User: A tryptophan stands out on a helical face of my target, a DUF393 domain-containing protein from Spartinivicinus. How does this 74-residue minibinder meet that face?

Target: MDKIIIYYDAVCPSCQRDQQWFNHVIDKNKIEWCDINENKEALLKAGINPKEALTSLHIQLADGAIVNDIDAYIALLKLSPWLRVIAWVMNFKMIKHYLHIIYQKSVHERLKKSNRLP

Starting binder: PPEEEELEKLLRALLPELFRRFFRFLAKVVEAVEAIEEGDEEAEEEAIEAAERATDLFFDAMEDVADVRRRASQ

Predicted starting complex, target first:
Amino acid sequence: MDKIIIYYDAVCPSCQRDQQWFNHVIDKNKIEWCDINENKEALLKAGINPKEALTSLHIQLADGAIVNDIDAYIALLKLSPWLRVIAWVMNFKMIKHYLHIIYQKSVHERLKKSNRLP
Amino acid sequence: PPEEEELEKLLRALLPELFRRFFRFLAKVVEAVEAIEEGDEEAEEEAIEAAERATDLFFDAMEDVADVRRRASQ
């Protein structure tokens, strides 16, 4: 398996914008999109809790490993040679921690506004 | 080769801006986290809006670099 599978929330407008951005900046041949709302069986087979898939981005790496949250974004940015430096900086423990806090706040507000908090 | 020289020249113009926007984005994220931890709802709201604006500019710069790389590698 040569592709990273991205488990995303296709109902969410900001997630749709993120998908369009990633398709623009990363080689589409390296990634595959899977809507968590229409593919609950695929989530379960990958070992991903559907409720957790709503609260953070989950991806499956080519080797089968599941990563989520900021680690998922770091892994995706590494697919572009010039963005790898950005990913490397984001991977510093303190920076990743701050990004995680803001990311979770943003996700929480999005789900709250759409009345989909798990 | 001429393609590599042109790519390097173009990236030399774009990379400083990319990193400037990236570090500004990080600074705004730190400010927003600090406001959240202080519990100052007004400062939190302002800082998050600033982080969102910085994120947009940062994403735009990443798109610019990605576009140049894609064209140069064709």
């Amino acid at each position: 398996m040569d592709k990273i599978i991205i488990y995303y929330d296709a109902v969410c407008p900001s997630c749709q914008r993120d998908q369009q951005w990633f398709n623009h900046v990363i080689d589409k041949n390296k990634i595959e999109w899977c809507d968590i709302n229409e593919n609950k069986e695929a989530l379960l087979k990958a070992g991903i809790n559907p409720k957790e898939a709503l609260t953070s981005l989950h991806i499956q790496l080519a080797d089968g490993a599941i990563v989520n949250d900021i680690d998922a974004y770091i892994a995706l940015l590494k697919l572009s040679p010039w963005l790898r430096v950005i990913a490397w900086v984001m991977n510093f423990k303190m920076i990743k921690h701050y990004l995680h806090i803001i990311y979770q706040k943003s996700v929480h507000e999005r789900l709250k506004k759409s009345n989909r908090l798990p | 080769p001429p393609e590599e020289e042109e790519l390097e020249k173009l990236l030399r113009a774009l990379l400083p801006e990319l990193f400037r926007r990236f570090f500004r984005f990080l600074a705004k994220v730190v400010e927003a986290v600090e406001a959240i931890e202080e519990g100052d709802e007004e400062a939190e709201e302002e800082a998050i809006e600033a982080a969102e604006r910085a994120t947009d500019l940062f994403f735009d710069a990443m798109e610019d670099v990605a576009d140049v790389r894609r064209r140069a590698s064709q």

Advisor: The structures and binding changes here all come from a computational model, not from observation. That tryptophan is the target's W21, and the binder's second helix lies against it and the nearby H24, also reaching W82 and K105. The binder's first helix covers a hydrophobic stretch running from the target's W82 to I102. Each trial makes swaps in the binder and is compared with the parent sequence, meaning the best design so far.

User: Is E63N/R70I likely to hurt the interaction with the target?

Advisor: Yes, it likely does. In the second helix, E63 rests against the target's W21 and H24, whereas N63 hydrogen-bonds to W21. I70 cannot make R70's hydrogen bond to the H24 backbone and only grazes that residue. The binder's F59 also loses its backbone hydrogen bond to W21. These losses may together outweigh the new bond.

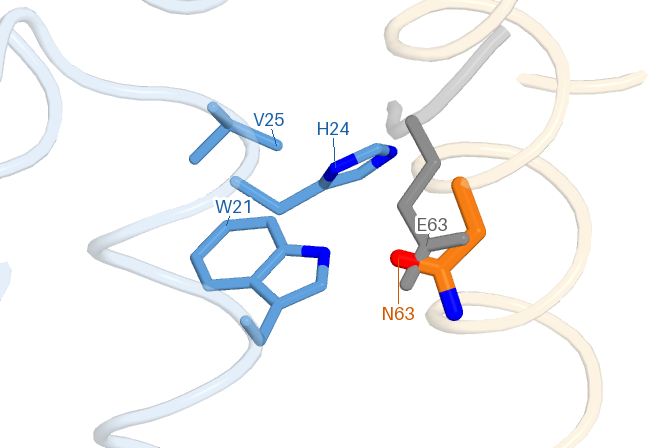
E63N beside the target's W21, H24 and V25, with the old side chain gray, the new one orange and target residues blue. Dashes in these pictures mark polar contacts in a single prediction; the discussion ignores those that don't recur across predictions.

User: Suppose D56P/M62R were present. Would this become a poorer binder?

Advisor: Yes, a far poorer one by prediction, with no reliable placement on the target. D56 has no lasting target contact, but proline could disrupt the second helix. M62 nestles against the target's W21 and L83, an oily spot likely to resist a charged arginine. Either swap could be responsible.

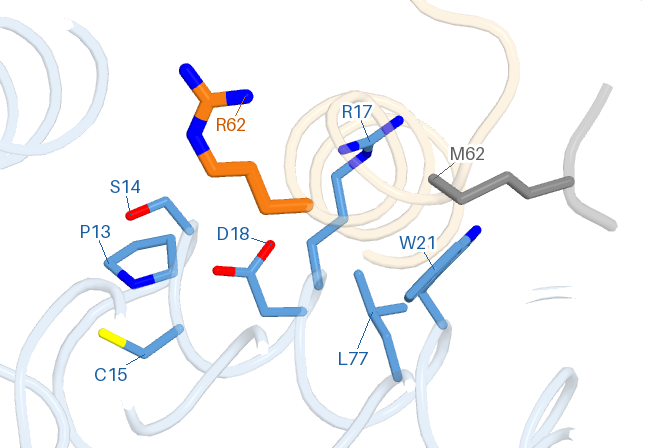
M62R laid onto the parent's pose, with the target's P13, S14, C15, R17, D18, W21 and L77.

User: Is the V29M/R69V variant worse at binding than the parent sequence?

Advisor: No, they are predicted to be comparable. In the first helix, M29 keeps V29's contacts with the target's L99 and I102 but drops Y98. In the second, V69 keeps R69's contact with W82 but drops P81. Other packing around the target's W82 and I86 reshuffles. Both new side chains are hydrophobic, which may explain the tolerance. The parent stays.

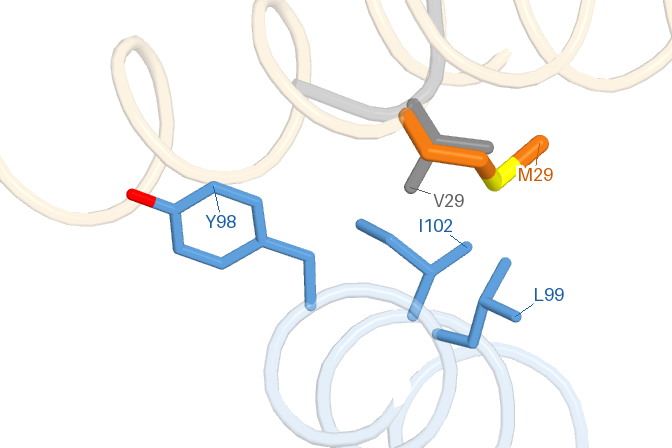
V29M with the target's Y98, L99 and I102.

User: Evaluate how E63S/R70L affects the binder compared with the parent sequence.

Advisor: It probably matches the parent, which is retained. S63 trades packing on the target's W21 and H24 for a hydrogen bond to W21, and L70 merely brushes H24. R70's hydrogen bond therefore looks dispensable. Unlike in the first trial, the binder's F59 keeps its backbone bond to W21, a possible reason for the difference.

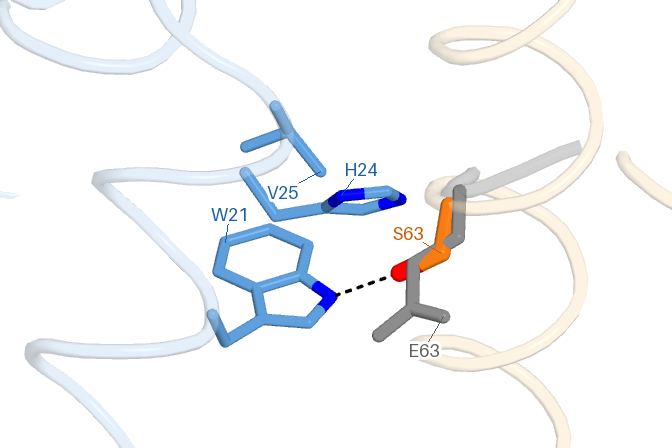
E63S near the target's W21, H24 and V25.

User: True or false: L26T/V33I changes binding very little.

Advisor: False; predicted binding deteriorates sharply, and no dependable pose emerges. Both positions are in the first helix, where L26 meets the target's I95 and V33 sits among Y98, I101 and I102. Threonine is shorter and more polar than leucine, while isoleucine might crowd valine's space. The trial cannot separate these effects.

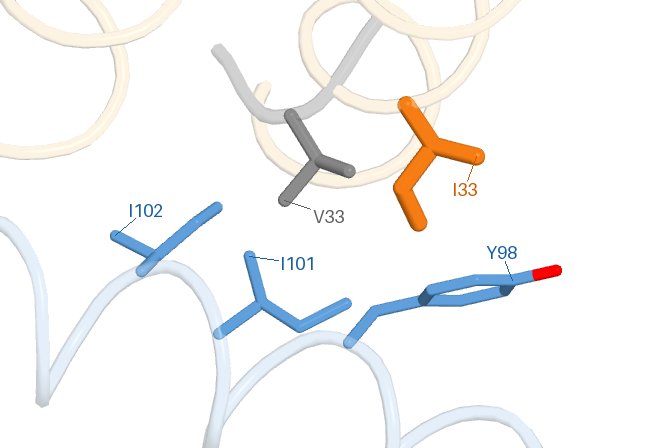
V33I among the target's Y98, I101 and I102.

User: Would E44V/F58A hurt the binder's grip?

Advisor: Yes, it is expected to weaken it greatly. E44 forms a salt bridge with the target's K105, which uncharged V44 hardly reaches. F58 lays its ring on the target's I86, while little A58 has no stable contact. The binder's M62 picks up I86, apparently without making up for these losses in the second helix.

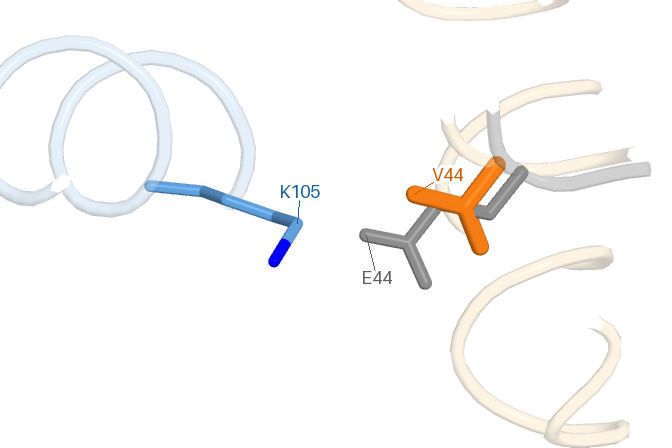
E44V opposite the target's K105.

User: Is F22S/V33S likely to harm the interaction?

Advisor: Yes, severely, according to the model, which cannot place this variant with confidence. F22 spans the target's I86, V89 and M90, and V33 covers Y98, I101 and I102. Small, polar serines would probably leave both greasy patches poorly covered.

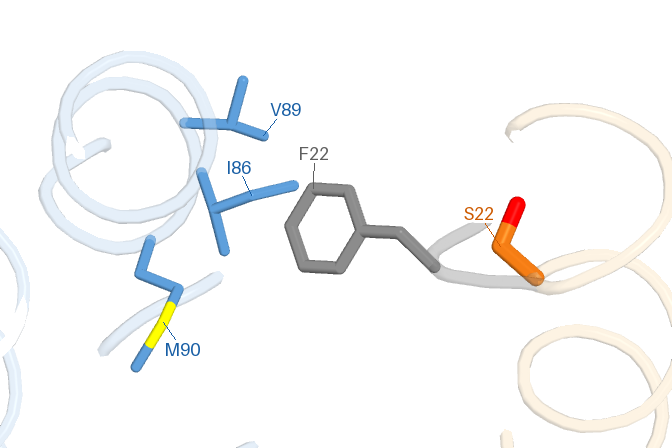
F22S laid onto the parent's pose, beside the target's I86, V89 and M90.

User: With L11M/F25H, would this be a poorer binder?

Advisor: Yes, a much poorer one in the prediction. In the first helix, L11 leans on the target's W82 and F25 on L99, and both replacements make only glancing contact. Histidine's smaller, polar ring seems a poor partner for leucine, though the methionine may share the blame.

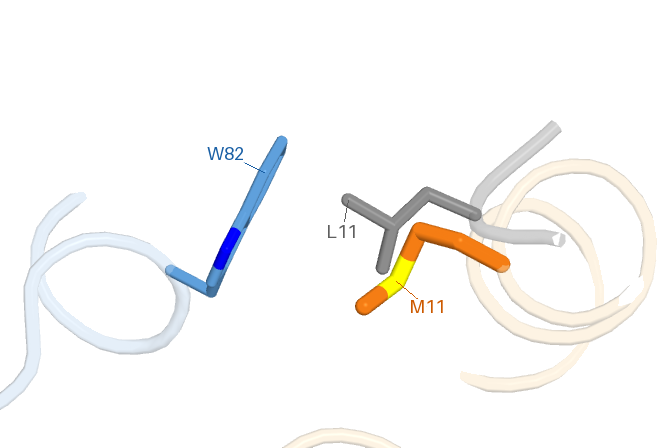
L11M next to the target's W82.

User: Does E37V/R70K bind worse than the parent sequence?

Advisor: No, they come out comparable in the model, so the parent stays. Position 37, in the first helix, has no regular target contact with either residue. K70, long and positive like arginine, preserves the hydrogen bond to the target's H24 backbone. Elsewhere, the binder's L18 takes over from F19 against the target's I86.

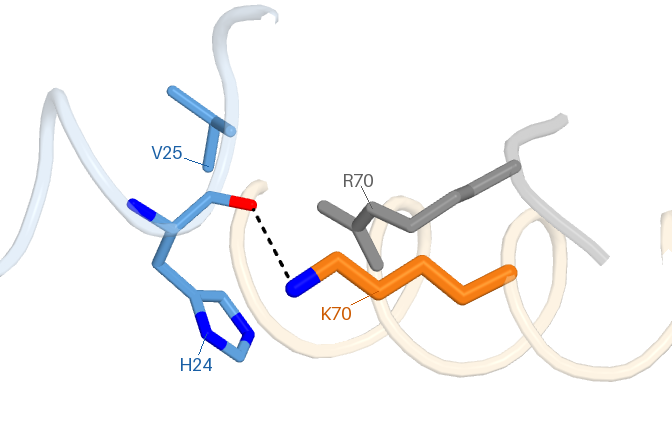
R70K by the target's H24 and V25.

User: How does E44K/D56N measure up against the parent sequence?

Advisor: It probably underperforms by a wide margin, and its pose is uncertain. E44K replaces the salt-bridge partner of the target's K105 with a like charge, so repulsion is a plausible cause. However, D56N also removes a negative charge, and an effect there cannot be excluded even though D56 holds no steady contact.

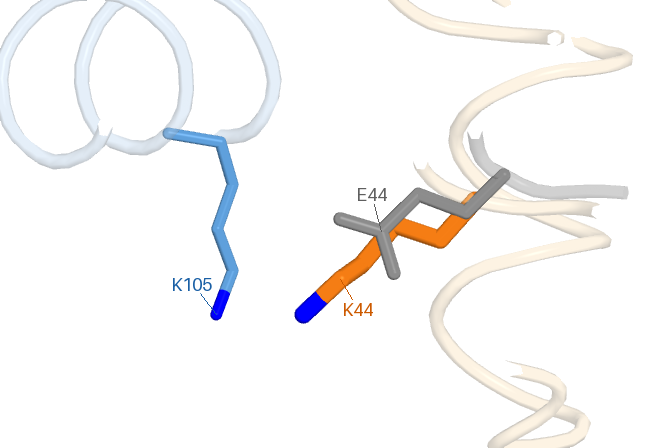
E44K facing the target's K105.

User: True or false: F59N/E63D makes little difference to binding.

Advisor: False; computed binding falls steeply, leaving no trustworthy pose. F59 and E63, a helical turn apart, both lie against the target's W21, with E63 also on H24. Asparagine and aspartate are short, polar and less favorable to a helix, so the pair may uncover the tryptophan and loosen the binder's structure.

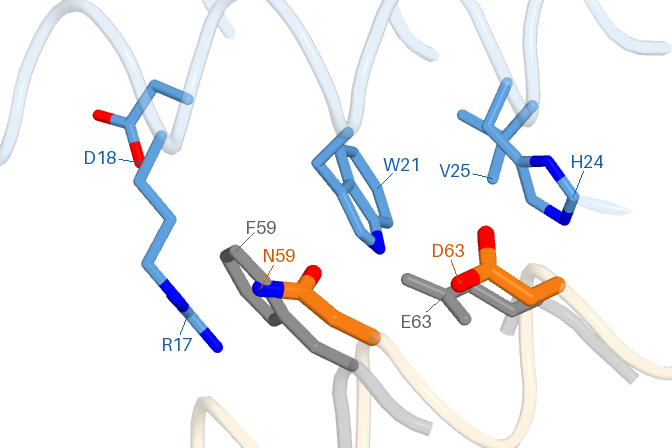
F59N/E63D laid onto the parent's pose, with the target's R17, D18, W21, H24 and V25.

User: Would D56E/V65A loosen the binder's hold?

Advisor: Yes, the model expects weaker binding. The longer E56 just reaches the target's R17 but forms no salt bridge. Farther along the second helix, V65 packs against the target's W82, and alanine loses that contact. The missing hydrophobic bulk is the likelier cause, though it is not tested alone.

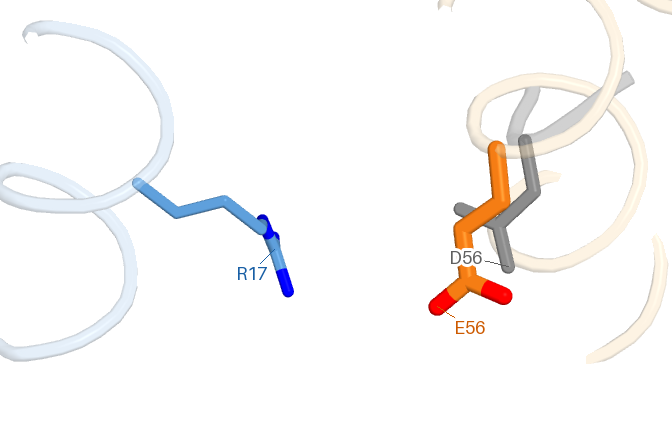
D56E near the target's R17.

User: Is F22L/D67Y likely to damage the interaction?

Advisor: Yes, the predicted damage is large. Where F22 covers the target's I86, V89 and M90, L22 only skims I86. Y67 gives up D67's hydrogen bond to the target's H24 and finds no replacement. On I86, the binder's M62 comes in as F19 drops away. Position 22 may need an aromatic ring's breadth, but the lost hydrogen bond could matter too.

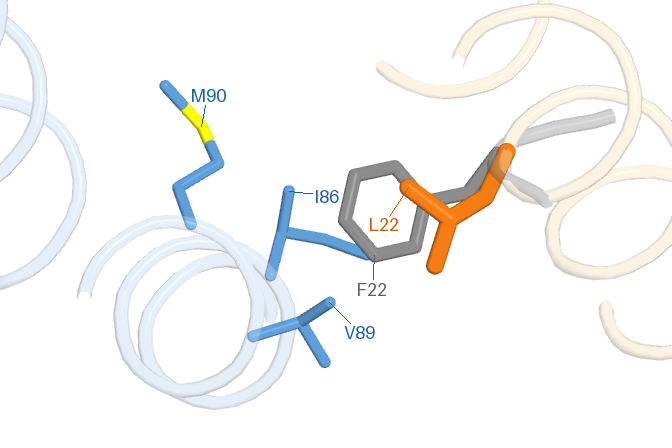
F22L against the target's I86, V89 and M90.

User: Suppose the binder carried L11I/F59V. Would it be poorer?

Advisor: Yes, it is predicted to be poorer. I11 still meets the target's W82. V59 still packs on W21 but lacks F59's backbone hydrogen bond, while the binder's A66 gains contact with H24. Valine offers the tryptophan less surface than phenylalanine does, which may account for the decline.

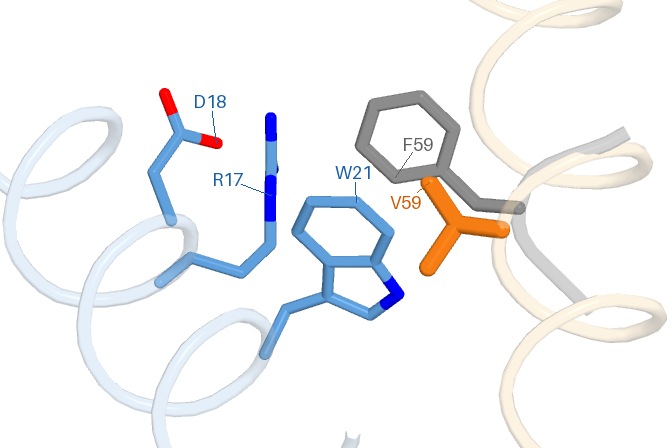
F59V with the target's R17, D18 and W21.

User: Is I48L/A51V worse at binding than the parent sequence?

Advisor: No, it is predicted to be better, and it becomes the parent sequence. In the second helix, I48 packs against the target's K105, whereas L48 reaches I102 as well. V51 lightly touches I102, where alanine had no consistent contact. Elsewhere, the binder's L18 gains W82 and I86, A66 gains W82, and L11 leaves it. Fuller hydrophobic coverage plausibly helps, but neither swap can be credited alone.

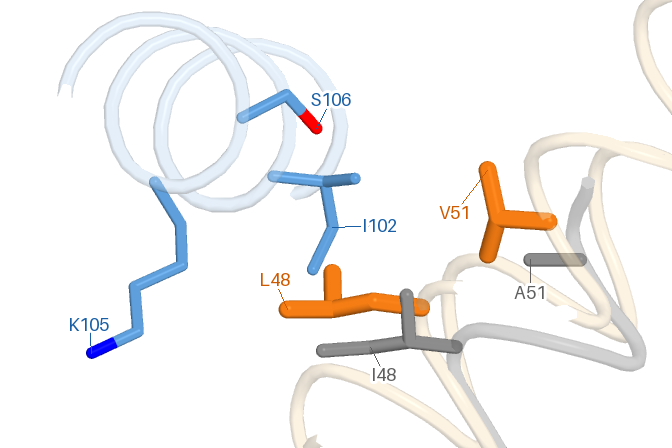
I48L/A51V beside the target's I102, K105 and S106.

User: Evaluate L26I/A32P against this new parent sequence.

Advisor: It probably underperforms it. L26 packs on the target's I95, but I26 only grazes I95 and L99, and P32 keeps little of A32's contact with I102. The binder's V33 also loses I101 and I102, and L18 loses W82, although L48 gains S106. Proline lacks the backbone NH that a helix relies on, so distortion of the first helix could explain the spreading losses.

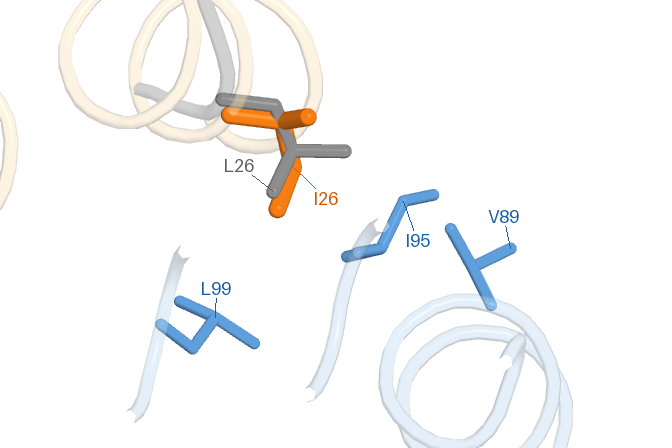
L26I near the target's V89, I95 and L99.

User: True or false: compared with the parent sequence, E4R/E63V changes binding very little.

Advisor: False; predicted binding improves, and both swaps are carried forward. Position 4, early in the first helix, makes no sustained target contact before or after. V63 keeps E63's packing on the target's H24 but loses W21, so the contacts do not explain the gain. Removing negative charge or placing a nonpolar side chain by H24 might help.

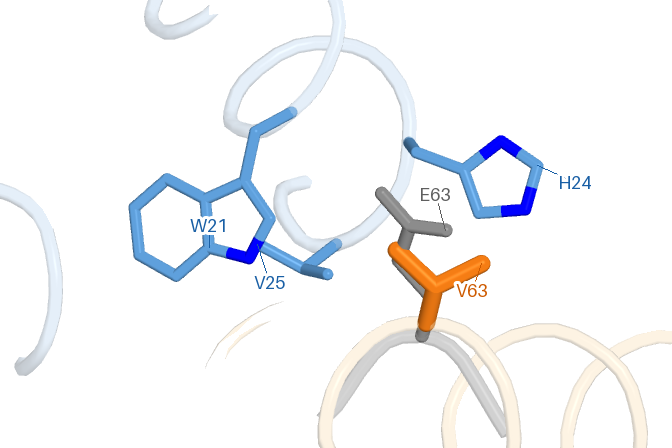
E63V beside the target's W21, H24 and V25.

User: Which design is best overall?

Advisor: The one carrying E4R/I48L/A51V/E63V. It is predicted to bind far better than the starting design, with a confidently modelled interface.

Final binder: PPEREELEKLLRALLPELFRRFFRFLAKVVEAVEAIEEGDEEAEEEALEAVERATDLFFDAMVDVADVRRRASQ

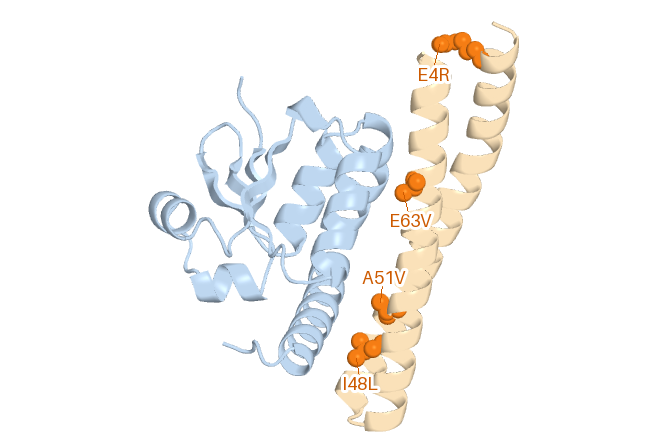
The whole final complex, with the target pale blue, the binder pale orange and the side chains that differ from the start as orange spheres.

User: What does this target want from a binder?

Advisor: The predictions favor broad hydrophobic coverage from two intact helices, though the paired swaps leave each position's share uncertain. On the binder's first helix, that means L18, F19 and aromatic F22 over the target's W82 to M90 patch, then F25, V29, V30, A32 and V33 against Y98 to I102. Methionine appears tolerated at 29.

On the second helix, they favor an acidic residue at 44 for the target's K105, and leucine at 48 together with valine at 51 near I102. Bulky nonpolar F58, F59 and M62 cover the target's I86, W21 and L83, while valines at 63 and 65 meet H24 and W82. Binder positions 69 and 70 seem more forgiving.

The predictions argue against prolines within either helix, a positive charge facing the target's K105, and smaller, polar or charged replacements at the binder's main hydrophobic positions, especially 22, 25, 58, 59 and 62.